Interviewer: How does a small protein cover a surface where greasy side chains sit among charged groups and backbone atoms that need hydrogen bonds? That is the problem at this site on an alpha amylase C-terminal domain-containing protein from Chryseobacterium.

The target sequence: MENHDTQQLQALESAVKDWFKPLAYAIILLTDEAYPCVFYPDLFGAEYIDIKEDQEVHIIMPKVEELPGLLEARKLFAYGKQIDYFDHPNCIAFVRTGDETHPGCVVIMSNSEEGYKEIELGKEHADSVYIDFLKNRHEEISTDQNGKAVFRVNPGSVSVWVRKQ

The starting minibinder, 79 residues long: GKSYAAISLDADDDDNSPVFLIQISSNGNGSGAFVDIVVDAKKNEAIAYRDPDSDDDMDDEEVEEILETLASFFLGELQ

Modelled complex:
């Protein structure tokens, strides 16, 4: 029966709810000027036994399925100027505009129902097709002649929209 | 300088309130503000504030509106 070594794992259990972890990681991995911290159980999962009120409780900490994709997105797309859309309590987004060698991305997340934001990326991004790099959504989104489109996200989820090609 | 965002956990001697440090974008002039977002599961609260070490020139009212939105968004984690 393990005892005191599980206090650190109990803190991880209570710190951020599992459903919100992909959203939290998207913020810390993809915003500009962030210094991310990735916890080992979120990447690989953990399993342990805890004692609560003198009873054994079998705890399983699931890995964050989106985390490998978010790490790759940071490597490929998290470049250039950041433009924020922190304008709705249930749906926020931000854009990374990219640079000469790295394309940018549109990150959108919802803590409630399906979310959307109308975003104008500019004429450099006109008539372009975007896909969700995380594959949480499967449609393609096309920008107009001004680089404008409506980007969408699943309930309680995050999508990272990138230019297809 | 570079800003940082992290999930902070202190299991041994303190509460388990994650802290996210991020930089928000400016409105096109000057530097963006550094923001701390604290999620306190024990109090069922989320708060966001301009980091006291932030050296930025963003409009105070614009930042406050963003802080309220971010706090509300992170409060959803507790719901």
């Amino acid at each position: 029966m393990e005892n005191h070594d599980t206090q650190q794992l109990q803190a991880l259990e209570s710190a951020v709810k599992d459903w919100f972890k992909p959203l939290a990681y998207a913020i810390i991995l993809l915003t500009d000027e962030a210094y991310p911290c990735v916890f080992y159980p979120d990447l690989f999962g953990a399993e342990y036994i805890d004692i609560k009120e003198d009873q054994e409780v079998h705890i399983i900490m699931p890995k964050v399925e989106e985390l490998p994709g978010l790490l790759e997105a940071r490597k490929l797309f998290a470049y250039g100027k950041q433009i924020d859309y922190f304008d709705h309590p249930n749906c926020i987004a931000f854009v990374r505009t990219g640079d000469e060698t790295h394309p940018g991305c549109v990150v959108i997340m919802s803590n409630s129902e399906e979310g959307y934001k109308e975003i104008e990326l500019g004429k450099e991004h006109a008539d372009s097709v975007y896909i969700d790099f995380l594959k949480n959504r499967h449609e393609e989104i096309s920008t107009d002649q001004n680089g404008k489109a409506v980007f969408r996200v699943n309930p309680g989820s995050v999508s990272v929209w990138v230019r297809k090609q | 300088g570079k800003s940082y965002a992290a999930i902070s956990l202190d299991a041994d001697d303190d509460d388990n309130s994650p802290v996210f440090l991020i930089q928000i974008s400016s409105n096109g002039n000057g530097s963006g503000a550094f923001v701390d977002i604290v999620v306190d599961a024990k109090k069922n609260e989320a708060i966001a504030y301009r980091d006291p070490d932030s050296d930025d020139d963003m409009d105070d009212e614009e930042v406050e509106e963003i802080l309220e939105t971010l706090a509300s968004f992170f409060l959803g984690e507790l719901q």

Designer: It has to fit the nonpolar parts while replacing the water it strips from the polar ones. All the structures and outcomes here are computed predictions, with no experimental confirmation. Each variant is compared with the template, the best design so far, and mutations are always in the binder.

Interviewer: What happens with G1S, A6V, I22Y and F73L?

Designer: G1 has no lasting contact, while the strand residues A6 and I22 graze target C37 and rest on target I27, respectively. F73, in the helix, nestles among target F20, L23, N90, I92, M109, S110 and N111. The variant ranks far worse and has no reliable pose. Shrinking F73 may leave a cavity, but the other mutations could share the blame.

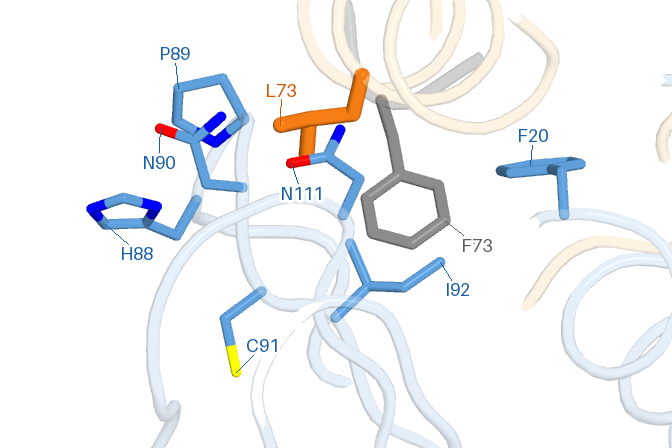
F73L overlaid on the template's pose, with the old side chain gray, the new one orange, and target residues including F20, I92 and N111 blue. Throughout, dashed lines are the polar contacts of just the one model drawn; some don't hold up in repeat predictions, and the text doesn't count them.

Interviewer: And L78K alone?

Designer: L78, in the loop after the helix, makes a backbone hydrogen bond to target K17. The mutation is expected to help, and this becomes the template. The pose shifts and K78 lies against target W19, plausibly because lysine's long chain and positive tip suit an aromatic ring.

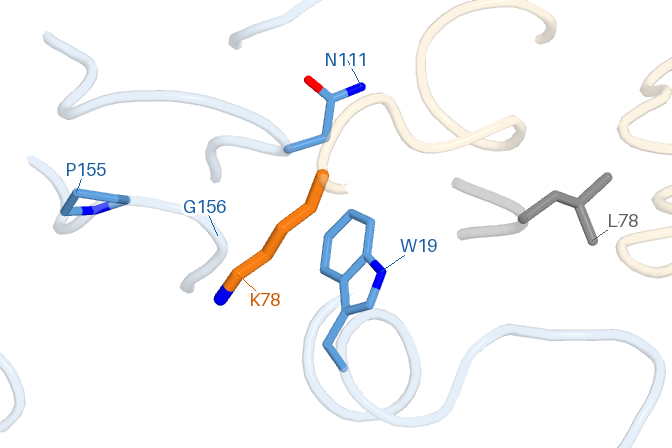
L78K with target W19, N111, P155 and G156.

Interviewer: What about D13Y?

Designer: D13 sits in a loop with no regular partner on the target. Predicted affinity is lower. The tyrosine only brushes target Q7, and as the binder moves, its S25 and N27 lose contacts with target D84, which may be the real cost.

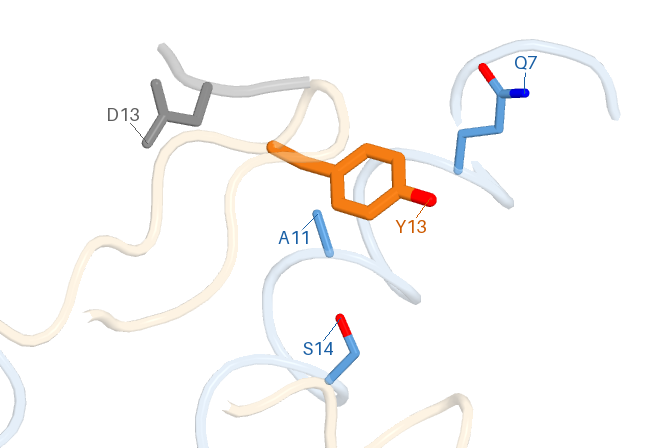
D13Y with target Q7, A11 and S14.

Interviewer: How do A5S, A6M, I7L and T69P fare?

Designer: In the first strand, A5 leans on target I28 and L29, while A6 and I7 make glancing contacts. T69 meets target F86, D87 and H88. This variant scores far below the template and cannot be placed with confidence. Proline may disrupt the helix at 69, though its effect is not isolated.

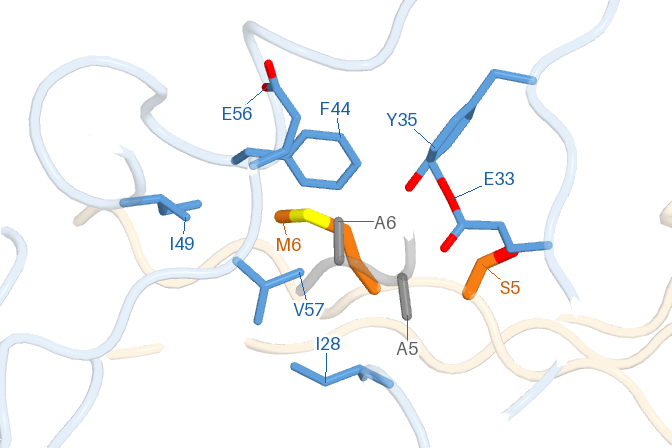
A6M and A5S overlaid on the template's pose, with target residues including I28, E33 and Y35.

Interviewer: Suppose we combine A6F, I7L, S8E and S72G.

Designer: A6 and I7 skim target I28, S8 has no stable contact, and S72 in the helix rests on target P89. The result is expected to be a weaker binder. F6 reaches target F39, but the pose changes and binder S25 loses its hydrogen bond to target Q82. Glycine could also loosen the helix.

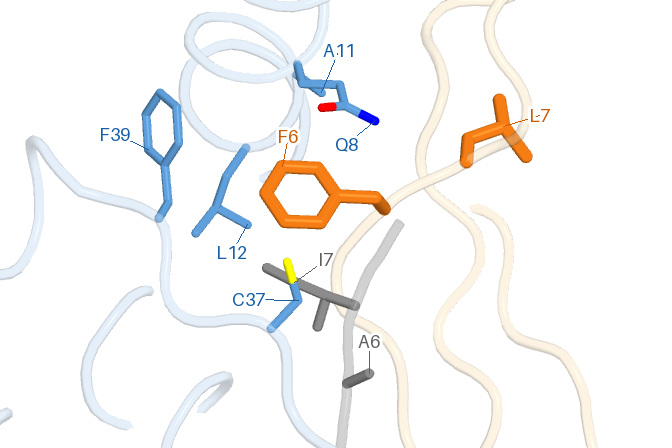
A6F and I7L with target residues including A11, L12 and F39.

Interviewer: What does L70F do?

Designer: L70 presses on target F86 from the helix. Predicted affinity is much lower, and no dependable pose emerges. Both side chains are hydrophobic, so shape is the likely issue: a rigid ring may not fit where leucine does.

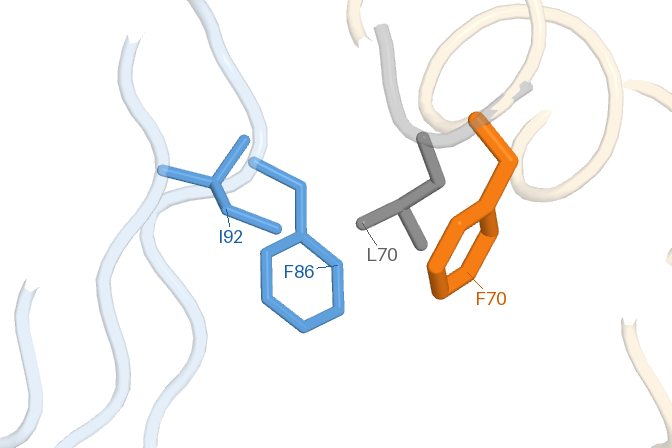
L70F with target F86 and I92.

Interviewer: And I7T, L9V, N16Q and A41Y?

Designer: I7 lightly touches target L12 and I28. Among the loop residues, L9 sits against target L12, N16 grazes target A11 and A15, and A41 pairs its backbone with that of target A15. The variant ranks better, so all four mutations join L78K in the template. In the adjusted pose, T7 hydrogen-bonds to the backbone of target A11, Q16 bonds to target S14, and Y41 lies along target K17, while V9 disengages. The new polar partners probably suit this stretch, but no single mutation can take the credit.

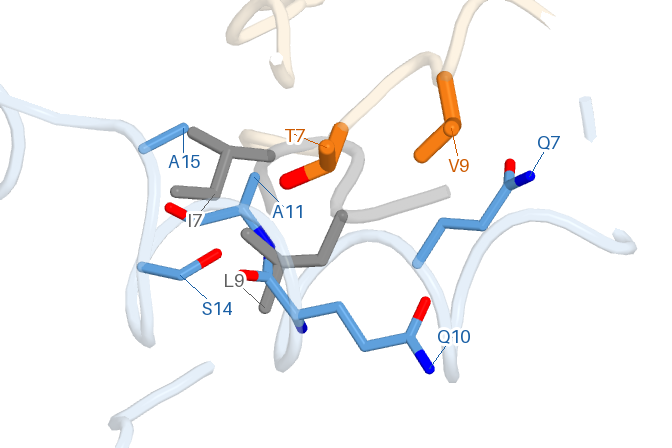
I7T and L9V with target residues including A11, S14 and A15.

Interviewer: What about A6F by itself?

Designer: A6 now contacts target Q7. The mutation is expected to hurt badly. The ring settles against target I27, T31 and F86, but the binder shifts, and its P18, I22 and Q23 lose contacts with target V16, I27 and Q82. The ring apparently gains its place at the second strand's expense.

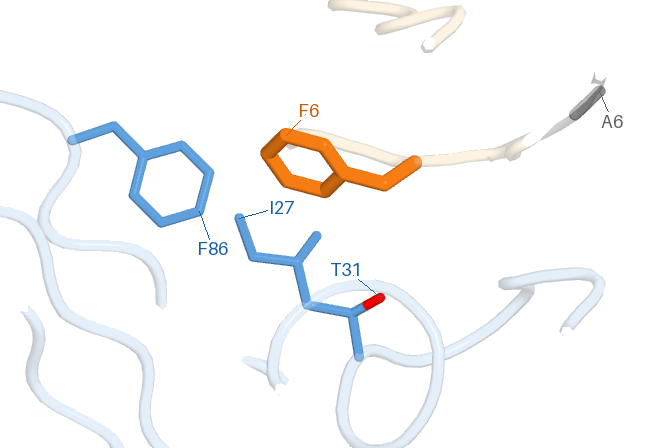
A6F with target I27, T31 and F86.

Interviewer: And A6Q?

Designer: Starting from the same contact with target Q7, predicted affinity is essentially unchanged, and the template keeps alanine. Glutamine finds no lasting partner. That suggests the contact is dispensable, and that size alone does not explain the phenylalanine result.

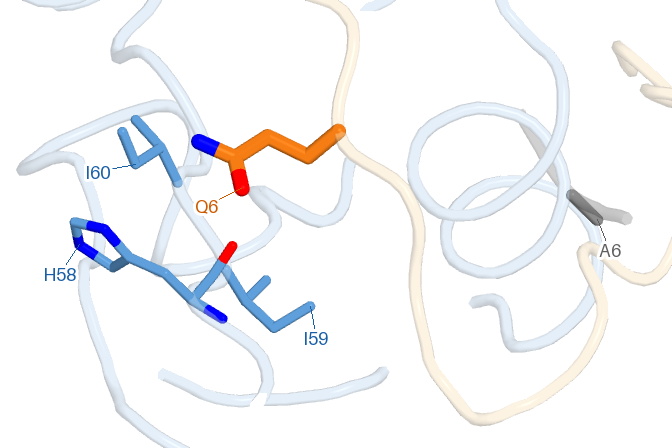
A6Q with target H58, I59 and I60.

Interviewer: How does S25Y turn out?

Designer: S25, in the loop after the second strand, fits against target Q82 and D84 and hydrogen-bonds to both. The variant ranks far worse. Tyrosine gives up those bonds and merely skims target E33, and second-strand contacts disappear too. A small polar residue seems to allow a close approach that a bulky ring prevents.

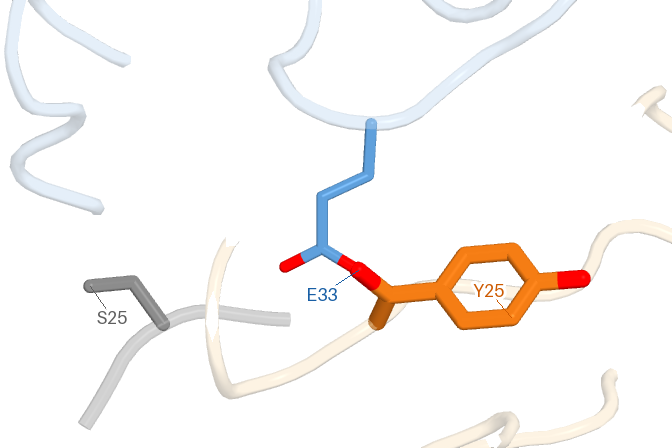
S25Y with target E33.

Interviewer: Take S25A, F73M, L75W and E77Y together.

Designer: S25 holds those same bonds, and F73 fills its pocket. L75 in the helix has no consistent contact, and E77 just beyond it brushes target W19, N111 and S112. This scores far below the template, with no trustworthy pose. Losing the serine hydroxyl and the phenylalanine ring could both matter.

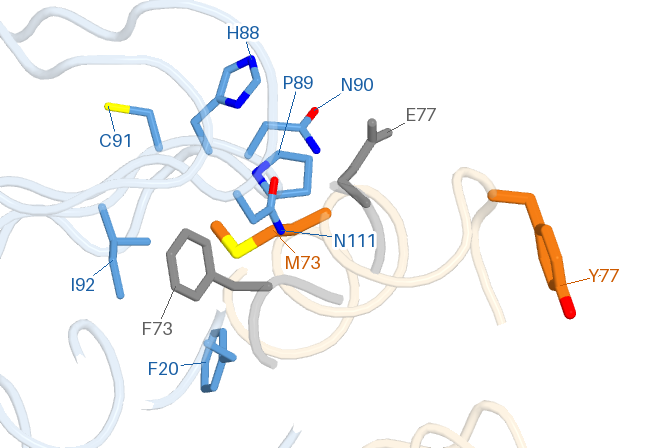
F73M and E77Y overlaid on the template's pose, with target residues including F20, N90 and N111.

Interviewer: What of Q23K, N27L, I66M and E77R?

Designer: Q23 makes a backbone hydrogen bond to target Q82, and loop residue N27 touches target I83 and bonds to the backbone of target D84. I66, in the helix, meets target F86, and E77 has only its light contacts. The set is expected to hurt. Yet K23 forms salt bridges with target D32 and E33, M66 adds target D84, and R77 reaches target W19. Exposed salt bridges often yield little, perhaps too little here to offset the hydrogen bond lost at 27.

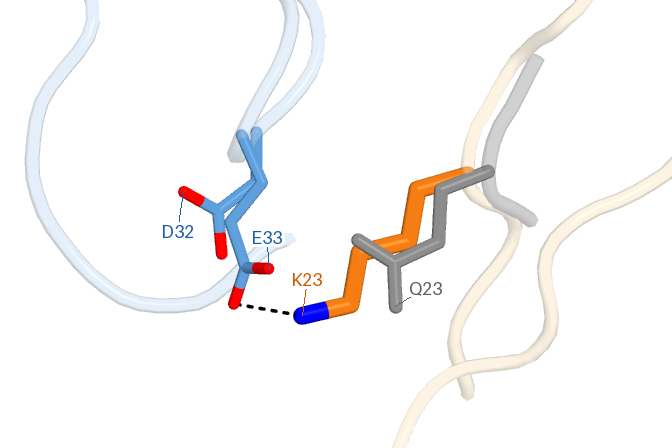
Q23K with target D32 and E33.

Interviewer: And F34L, F74L, E77D and K78P?

Designer: F34 in the third strand rests on target E33, and F74 in the helix spans target F20 and I27. E77 is peripheral, while K78 lies on target W19 and shares a backbone hydrogen bond with target N111. Predicted affinity is far lower. L34 and P78 lose contact, L74 keeps only target F20, and D77 grazes target N90. Leucine's shorter reach and proline's restricted backbone may both contribute.

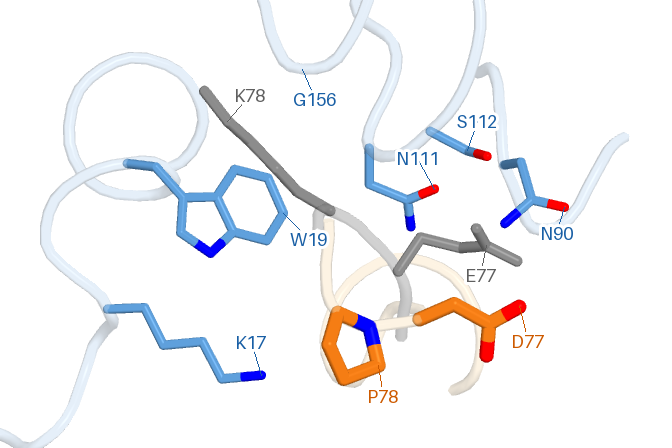
K78P and E77D with target residues including W19, N90 and N111.

Interviewer: What comes of S3V, D53V, L75W and K78W?

Designer: In the loops, S3 pairs its backbone with target E33 and Y35, D53 just reaches target M1, and K78 engages target W19 and N111. L75 is unengaged. The variant is expected to be a much weaker binder. W78 spreads over target W19, N111, S112, P155 and G156, but V3, V53 and W75 have no stable contact. Lost backbone bonds and exposed greasy surface may outweigh the tryptophan's wider reach.

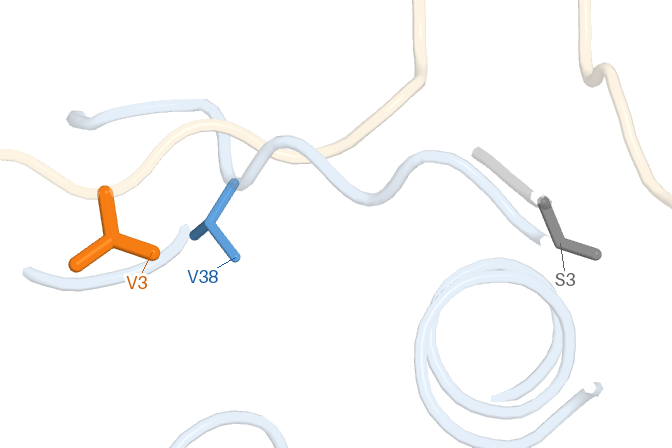
S3V with target V38.

Interviewer: How about P18N, F73Y, L75F and E77P?

Designer: P18 in the second strand sits on target A15 and V16, F73 occupies its pocket, and L75 and E77 make little or no contact. The variant ranks far worse. The binder adopts a different pose, with Y73 against target L43 and F44 and the other new residues out of contact. The pocket may not accommodate a hydroxyl, although the accompanying mutations leave that uncertain.

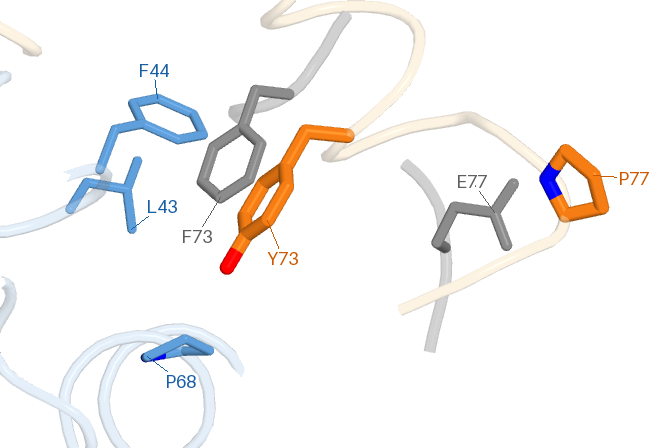
F73Y and E77P with target L43, F44 and P68.

Interviewer: Which design comes out best overall?

Designer: The one carrying I7T, L9V, N16Q, A41Y and L78K. It ranks better than the start, and its interface is predicted with confidence.

Its sequence: GKSYAATSVDADDDDQSPVFLIQISSNGNGSGAFVDIVVDYKKNEAIAYRDPDSDDDMDDEEVEEILETLASFFLGEKQ

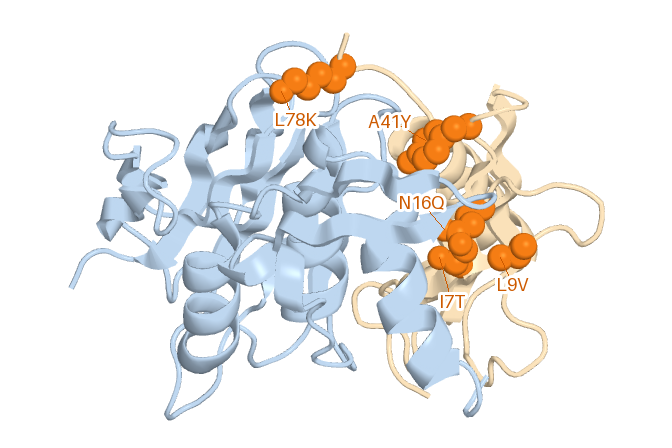
The whole final complex, with the target pale blue, the binder pale orange, and side chains that differ from the start as orange spheres.

Interviewer: So what does this target want from a binder?

Designer: The predictions favor a closely fitted hydrophobic center. Binder F73 fills the pocket lined by target F20, L23, I92 and M109, binder F74 and I22 cover target I27, and binder I24, I66, T69 and L70 surround target F86. Every variant that changes F73 ranks far worse, though none changes it alone.

Around that center, they favor hydrogen bonds to the target's backbone: a small serine at binder position 25, asparagine at 27, and the main chain at 3. They also favor lysine at 78 against target W19 and, as a group, binder T7, V9, Q16 and Y41.

They argue against aromatic rings at binder positions 6, 13, 25 and 70 and, less directly, against proline in or just after the helix. Extra packing or salt bridges are not expected to pay here when they cost the binder its hold around target Q82 and D84.